The starting design is a 63-residue minibinder that lays its third and fourth helices across a row of strands in its target, a DUF2807 domain-containing protein from Flavobacterium. All structures and binding outcomes here come from computation, not measurement.

Target sequence: MKNIHLAAILAVSSLAAAQQTKTFKTSGYDSVGVSGSYTVVFVHGSEGNITATGDQKDLDNLIVETEDGKLKIHPENRIKGGKRSVTVTVPVEAIEGVALSGSGSITSKDALKADEFNIALSGSGKIALNVNAKQLEAAMSGSGTIELSGNANKIESNLSGSGRIEAFDLKSATAEVNISGSGECELHCSEELTARISGSGRISYKGNPQKEDTKVVGSGRITKS

Starting binder: MSLLEKIIKAVKSNDYDKLEKILKKYLPKIDPEEIYYIQDKLLDKVDDDTVLDVRFLIEKIRR

Modelled complex:
Amino acid sequence: MKNIHLAAILAVSSLAAAQQTKTFKTSGYDSVGVSGSYTVVFVHGSEGNITATGDQKDLDNLIVETEDGKLKIHPENRIKGGKRSVTVTVPVEAIEGVALSGSGSITSKDALKADEFNIALSGSGKIALNVNAKQLEAAMSGSGTIELSGNANKIESNLSGSGRIEAFDLKSATAEVNISGSGECELHCSEELTARISGSGRISYKGNPQKEDTKVVGSGRITKS
Amino acid sequence: MSLLEKIIKAVKSNDYDKLEKILKKYLPKIDPEEIYYIQDKLLDKVDDDTVLDVRFLIEKIRR
Repeated sequence: MKNIHLAAILAVSSLAAAQQTKTFKTSGYDSVGVSGSYTVVFVHGSEGNITATGDQKDLDNLIVETEDGKLKIHPENRIKGGKRSVTVTVPVEAIEGVALSGSGSITSKDALKADEFNIALSGSGKIALNVNAKQLEAAMSGSGTIELSGNANKIESNLSGSGRIEAFDLKSATAEVNISGSGECELHCSEELTARISGSGRISYKGNPQKEDTKVVGSGRITKS
Repeated sequence: MSLLEKIIKAVKSNDYDKLEKILKKYLPKIDPEEIYYIQDKLLDKVDDDTVLDVRFLIEKIRR
């Protein structure tokens, strides 16, 4: 056995470990929109110093900019069928919403606090956040996943398609859930639930709400866990 | 012409004032789930910057 195979393995491993870092300077933002296959991580910190790590060609294709207090993160050119290994670290102070379009992901190292907080997902990606809000809206279309933890006085969940909203760890008092399609929503509410399904979807809830107003049109189910 | 087709036409003609008028007229008349369905269908029709612009404009109008 010659050493050619081992040398090739080491060269590939060394190349795969190479990552570049790029910094973007922006103004402040009260909401963040992501489109594409990026991994976006929120951290607590002063807004406007955004870092991204990944292959140089992917960083060269990455646009990070603000417009009217909205931070936009998206590719300059969409590449079909490709995978991206770009992680974007976004410092936040007090954002009021996030939006993800496509197959990327949004997470936060810290809990987010707001009076009103809006979460929107279109496509096949994932949003996972810890949120403390008075009013929280989570909306999804497509096949992705929204995971929520924390607290809200009121949560509204709107789901169209086959995705999932997983919010058993988000304690709420009042919850409104609307599903059109075959998706699934899990939630926790302690006082009032309004739940509607049109189609084959499923709503599962905890918390023993004293008011329950549920309706299903189709073959879906609303189940107390 | 469907609401999705009206949105696409306004975006492709770069007429964001018309887009805002269309959205203000029609968003109150449809179920919330349909709003998000339309945004999902835009992913296949327009570029990423435009998808974000439409999403932010819808958020502004619903405020």

On binder helix 3, Tyr36 hydrogen bonds to target Glu137 and rests against Ala139 and Asn158, while Leu43 covers target Ser101 and Ser122. On helix 4, Leu52 and Phe56 lie over the surface around target Gly33, and Asp48, Asp49 and Asp53 form salt bridges with target Arg78 or Lys72. Each trial edits the baseline, meaning the best design so far.

Trial 1 makes E33H and R62Y, and the modelled interaction is about unchanged. Glu33 lay against target Asn178 and Ser180, and Arg62 paired with target Glu137, but neither replacement finds a lasting partner. Those original contacts therefore seem dispensable. The starting design remains the baseline.

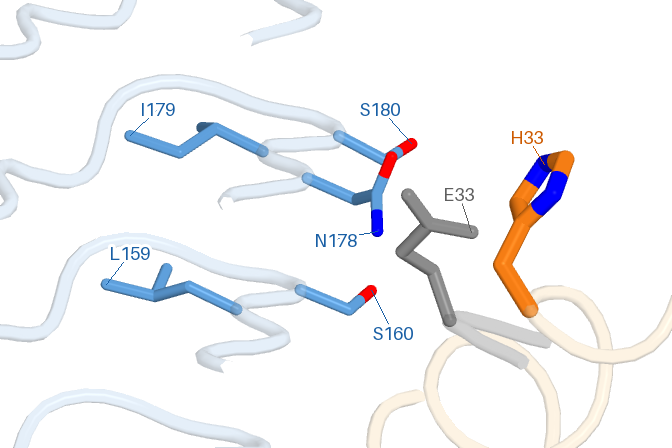
E33H near target Asn178 and Ser180, with the old side chain gray, the new one orange and target residues blue. Dashes in these pictures mark polar contacts in a single prediction; the text counts only contacts that most of the models share.

Trial 2, with L43Y and D48W, gives a far poorer predicted binder, and both edits are dropped. The variant cannot be placed reliably on the target. Leu43 sat on target serines and Asp48 engaged target Ser35 and Arg78, so bulky rings may crowd these sites, though either edit could be responsible.

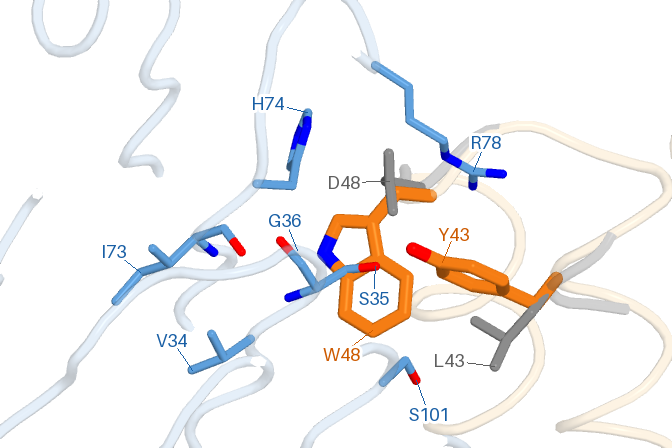
L43Y and D48W overlaid on the baseline pose, with target Ser35, Arg78 and Ser101.

Trial 3 introduces E33Q and D49T, and the modelled interaction gets much stronger. Where Glu33 only rested on the surface, Gln33 hydrogen bonds to target Ser180 and the Leu159 backbone; an amide can donate hydrogen bonds, which a carboxylate cannot. Thr49 gives up a salt bridge to target Lys72, but escapes the like charge of Glu65 and hydrogen bonds to Ser35. Nearby, binder Thr50 and Asp53 engage target Arg78 as Asp48 releases it. The credit cannot be divided, and both edits enter the baseline.

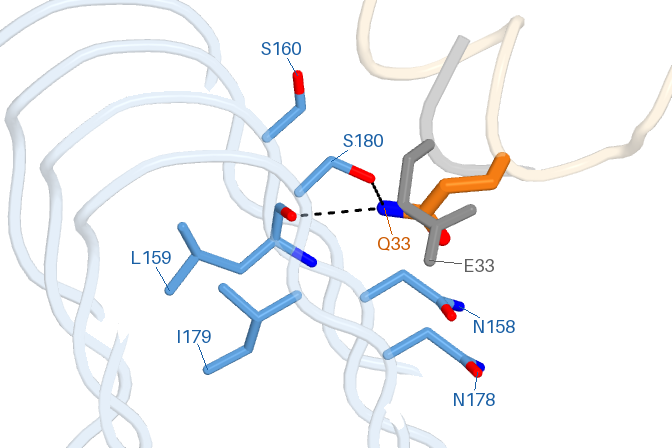
E33Q with target Leu159, Asn178 and Ser180.

In trial 4, T49D and F56M are computed to be strongly unfavorable and are discarded. Asp49 keeps the bond to target Ser35 but leaves Arg78, as does binder Thr50. Met56 still touches target Gly33 and Lys70 but misses Lys72, which the phenyl ring reached. The restored negative charge, the lost ring or both may account for the decline.

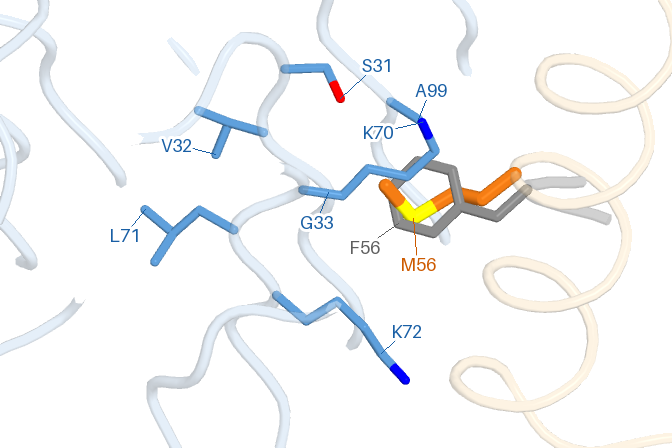
F56M beside target Gly33, Lys70 and Lys72.

Trial 5 pairs Y36F with F56Y, and the modelled interface deteriorates sharply, so the baseline stands. Phe36 packs as the tyrosine did but lacks the hydroxyl that bonded to target Glu137 and Asn158. Tyr56 retains its packing and adds a bond to the target Gly33 backbone. This points toward the missing hydroxyl at position 36, although a cost of burying one at 56 cannot be excluded.

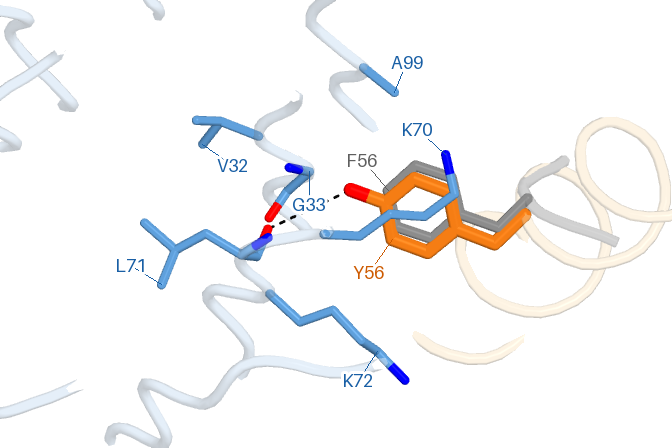
F56Y among target Gly33, Lys70 and Lys72.

With D40E and L43P in trial 6, the modelled interaction gets much weaker, and neither edit is kept. No dependable binding arrangement emerges. Asp40 had bonded to the target Gly142 backbone, and Leu43 had covered target Ser122 and Gly123. Proline is the likelier culprit, since it lacks the backbone NH that helices use for hydrogen bonding.

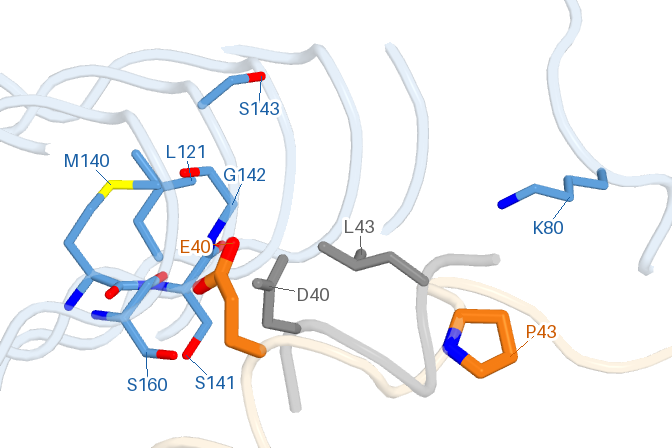
D40E and L43P superimposed on the baseline pose, near target Lys80, Gly142 and Ser160.

Trial 7 combines Y36E and L52V to give a much poorer predicted binder, which is set aside. Its position on the target is uncertain. Glutamate removes the ring at 36 and would bring negative charge toward target Glu137. Valine is shorter than leucine and probably cannot span target Gly33, Val34, Ser35 and Ala99 as Leu52 does.

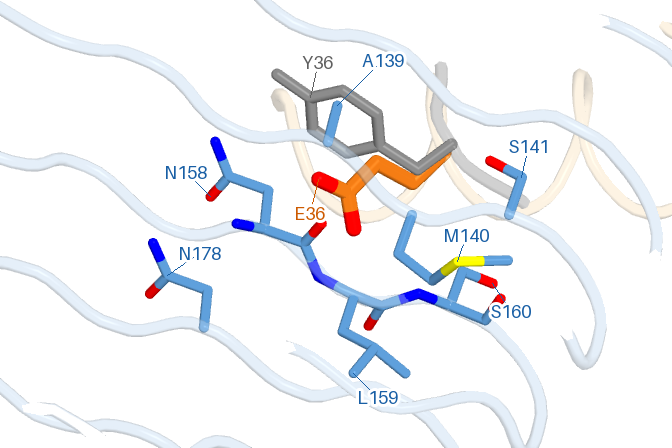
Y36E mapped onto the baseline pose, with target Ala139, Ser141 and Asn158.

Trial 8 makes D40E and V51M, and the modelled interface improves. The longer Glu40 trades a bond to the target Gly142 backbone for one to Ser160, and also lies against Gly161. Val51 touched only target Ser101, whereas Met51 extends to Ser122 as well. Extra reach plausibly helps at either site, and both edits are carried forward. The result also strengthens the case against proline in trial 6.

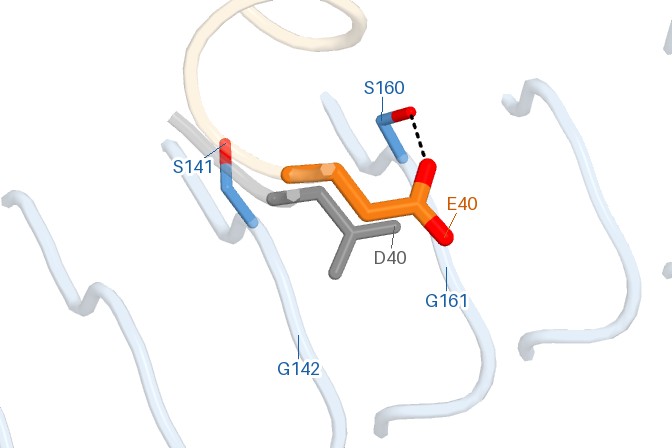
D40E alongside target Gly142, Ser160 and Gly161.

In trial 9, D44E and D48S make the modelled interaction far weaker and are not retained. The variant has no well-defined placement. Asp44 only grazed target Lys80, but Asp48 nestled among target Ser35, Gly36, Ser101 and Gly102. Serine may fill that niche poorly, though the edit at 44 could also disturb the loop between the binder's helices.

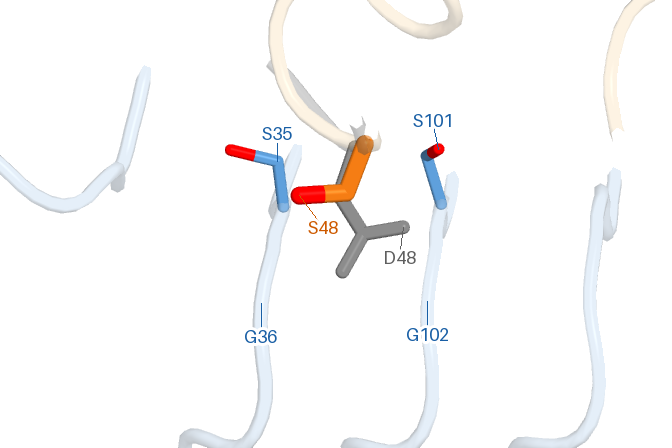
D48S overlaid on the baseline pose, amid target Ser35, Gly36, Ser101 and Gly102.

Trial 10, with Q39L and E59D, is computed to be roughly neutral, leaving the baseline as it is. Position 39 skims target Ser141 both before and after. The shorter Asp59 loses the salt bridge to target Lys70, which suggests that this charge pair contributes little.

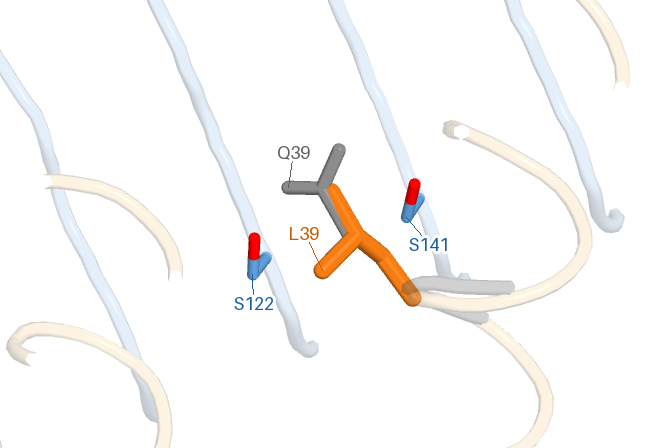
Q39L near target Ser122 and Ser141.

Trial 11 applies E40D and E59Y, and the modelled interface deteriorates, so both are dropped. Asp40 returns to the target Gly142 backbone, giving up the Ser160 hydrogen bond and the Gly161 contact. Tyr59 exchanges the salt bridge with target Lys70 for a hydrogen bond to Asn118. Because losing that bridge was tolerated in trial 10, the shortened residue 40 is a reasonable suspect.

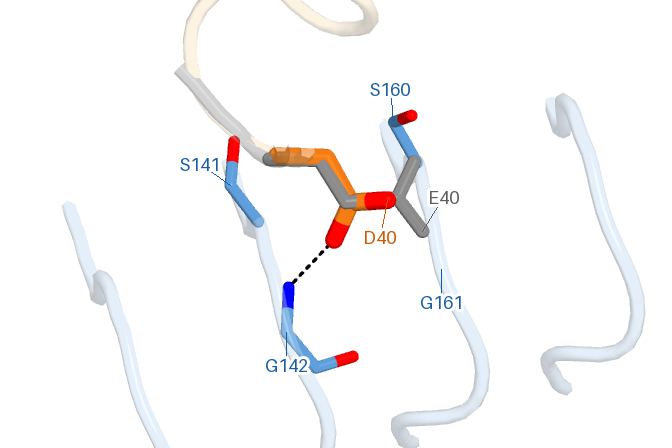
E40D with target Gly142, Ser160 and Gly161.

Y36N and L52S, in trial 12, yield a far poorer predicted binder with no trustworthy docked structure. Both edits replace a large packing side chain with a small polar one, probably uncovering the target patches around Ala139 and Gly33. The baseline is unchanged.

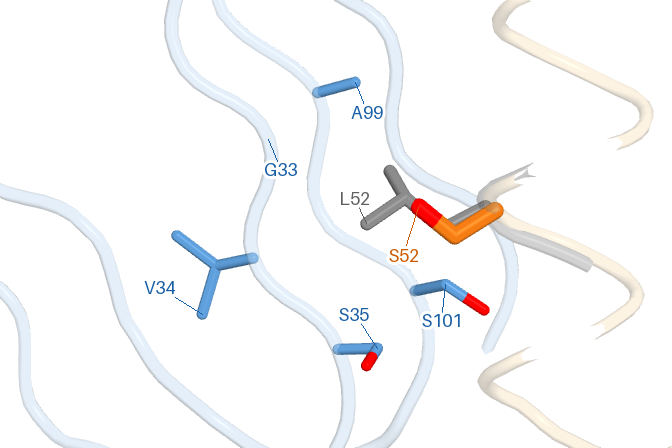
L52S superimposed on the baseline pose, by target Gly33, Val34, Ser35 and Ala99.

Trial 13 brings D44E and E59L, which are computed to be highly unfavorable and are rejected. Glu44 holds no lasting contact, and Leu59 leaves target Lys70 to rest on Asn118. Farther away, binder Gln33 loses its bonds to target Leu159 and Ser180. The local contacts do not explain so large an effect.

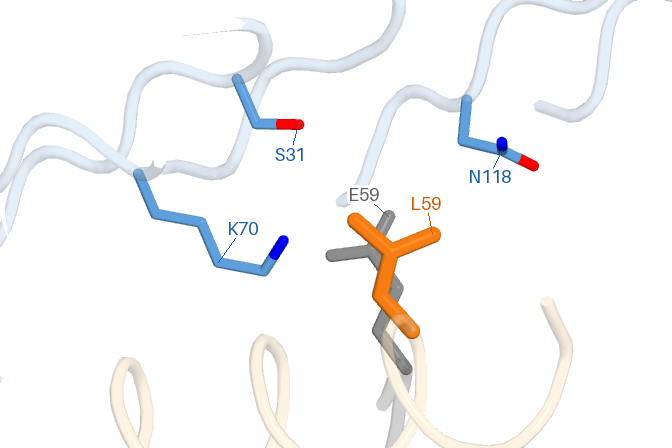
E59L near target Ser31, Lys70 and Asn118.

In trial 14, Y37E and R55M produce a better predicted binder. Tyr37 hardly reached target Ser160, whereas Glu37 hydrogen bonds to Ser180. Arg55 leaned on target Ala120 alone, while Met55 spreads over Ala120, Leu121 and Ser122, an uncharged stretch that may prefer a flexible nonpolar chain. Binder Gln39 and Glu40 also gain bonds to target Ser122 and the Gly161 backbone, respectively. The pair joins the baseline.

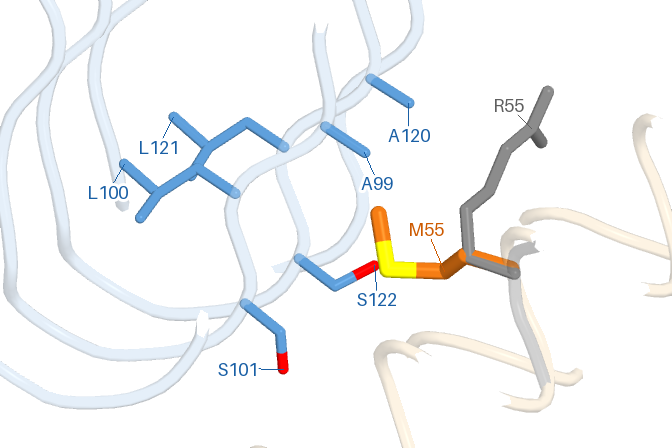
R55M beside target Ala120, Leu121 and Ser122.

Trial 15 makes D44E and L52F, and the modelled interaction gets weaker, so neither is adopted. Position 44 has no stable partner in either form. Phe52 keeps most of the leucine's contacts but swaps target Ala99 for Ser101. Meanwhile binder Asp48 loses target Ser35 and Gly36, and Thr49 loses target His74, as though the ring nudges the start of helix 4 aside.

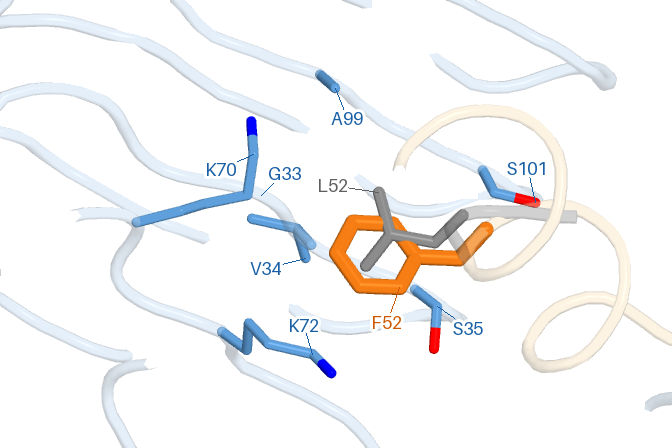
L52F among target Gly33, Ser35, Ala99 and Ser101.

With D48Y and L52I in trial 16, the modelled interface deteriorates greatly, and the baseline holds. How this variant would sit is unresolved. Tyrosine may be too large for the niche Asp48 occupies by target Gly36 and Gly102, and isoleucine, branched next to the backbone, may not lie over target Gly33 as leucine does.

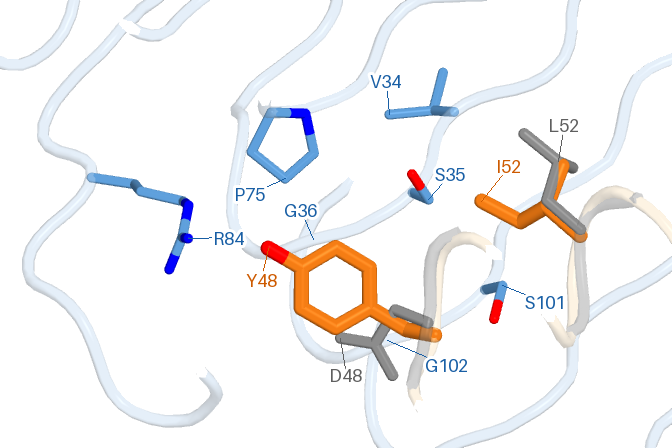
D48Y and L52I mapped onto the baseline pose, with target Ser35, Gly36, Ser101 and Gly102.

The best design overall is that of trial 14. It carries E33Q, Y37E, D40E, D49T, V51M and R55M, has a confidently modelled interface, and is a far better predicted binder than the start.

Final binder: MSLLEKIIKAVKSNDYDKLEKILKKYLPKIDPQEIYEIQEKLLDKVDDTTMLDVMFLIEKIRR

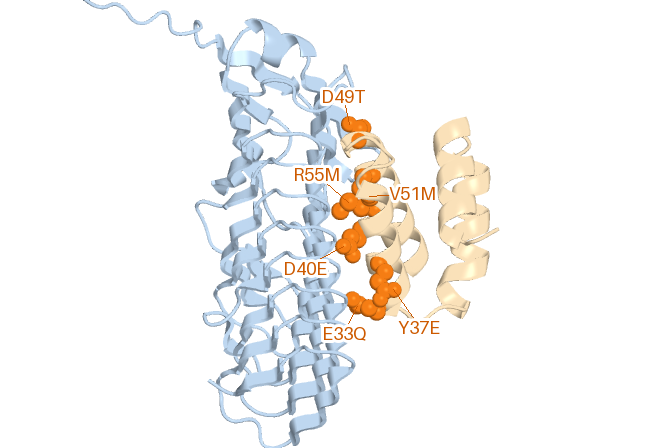
The whole final complex, with the target pale blue, the binder pale orange and side chains that differ from the start as orange spheres.

The predictions favor a binder that covers this target's small residues with well-fitted side chains and hydrogen bonds to its serines. Since edits came in pairs, preferences at single positions are inferences. On helix 3, they favor Tyr36, with its ring on target Ala139 and its hydroxyl at Glu137, and Leu43 over target Ser122. Long polar side chains at 33, 37 and 40 reach target Ser180 and Ser160. On helix 4, they favor Asp48 in its glycine-lined niche, a neutral threonine at 49, and a nonpolar face of Met51, Leu52, Met55 and Phe56. Salt bridges from binder positions 59 and 62 appear to matter less.

The same predictions argue against proline within helix 3, bulky rings at 43 or 48, serine at 48, losing the hydroxyl at 36, and changing the size or branching of Leu52. Glutamate at binder position 44 is also best avoided, since every variant carrying it is a poorer predicted binder.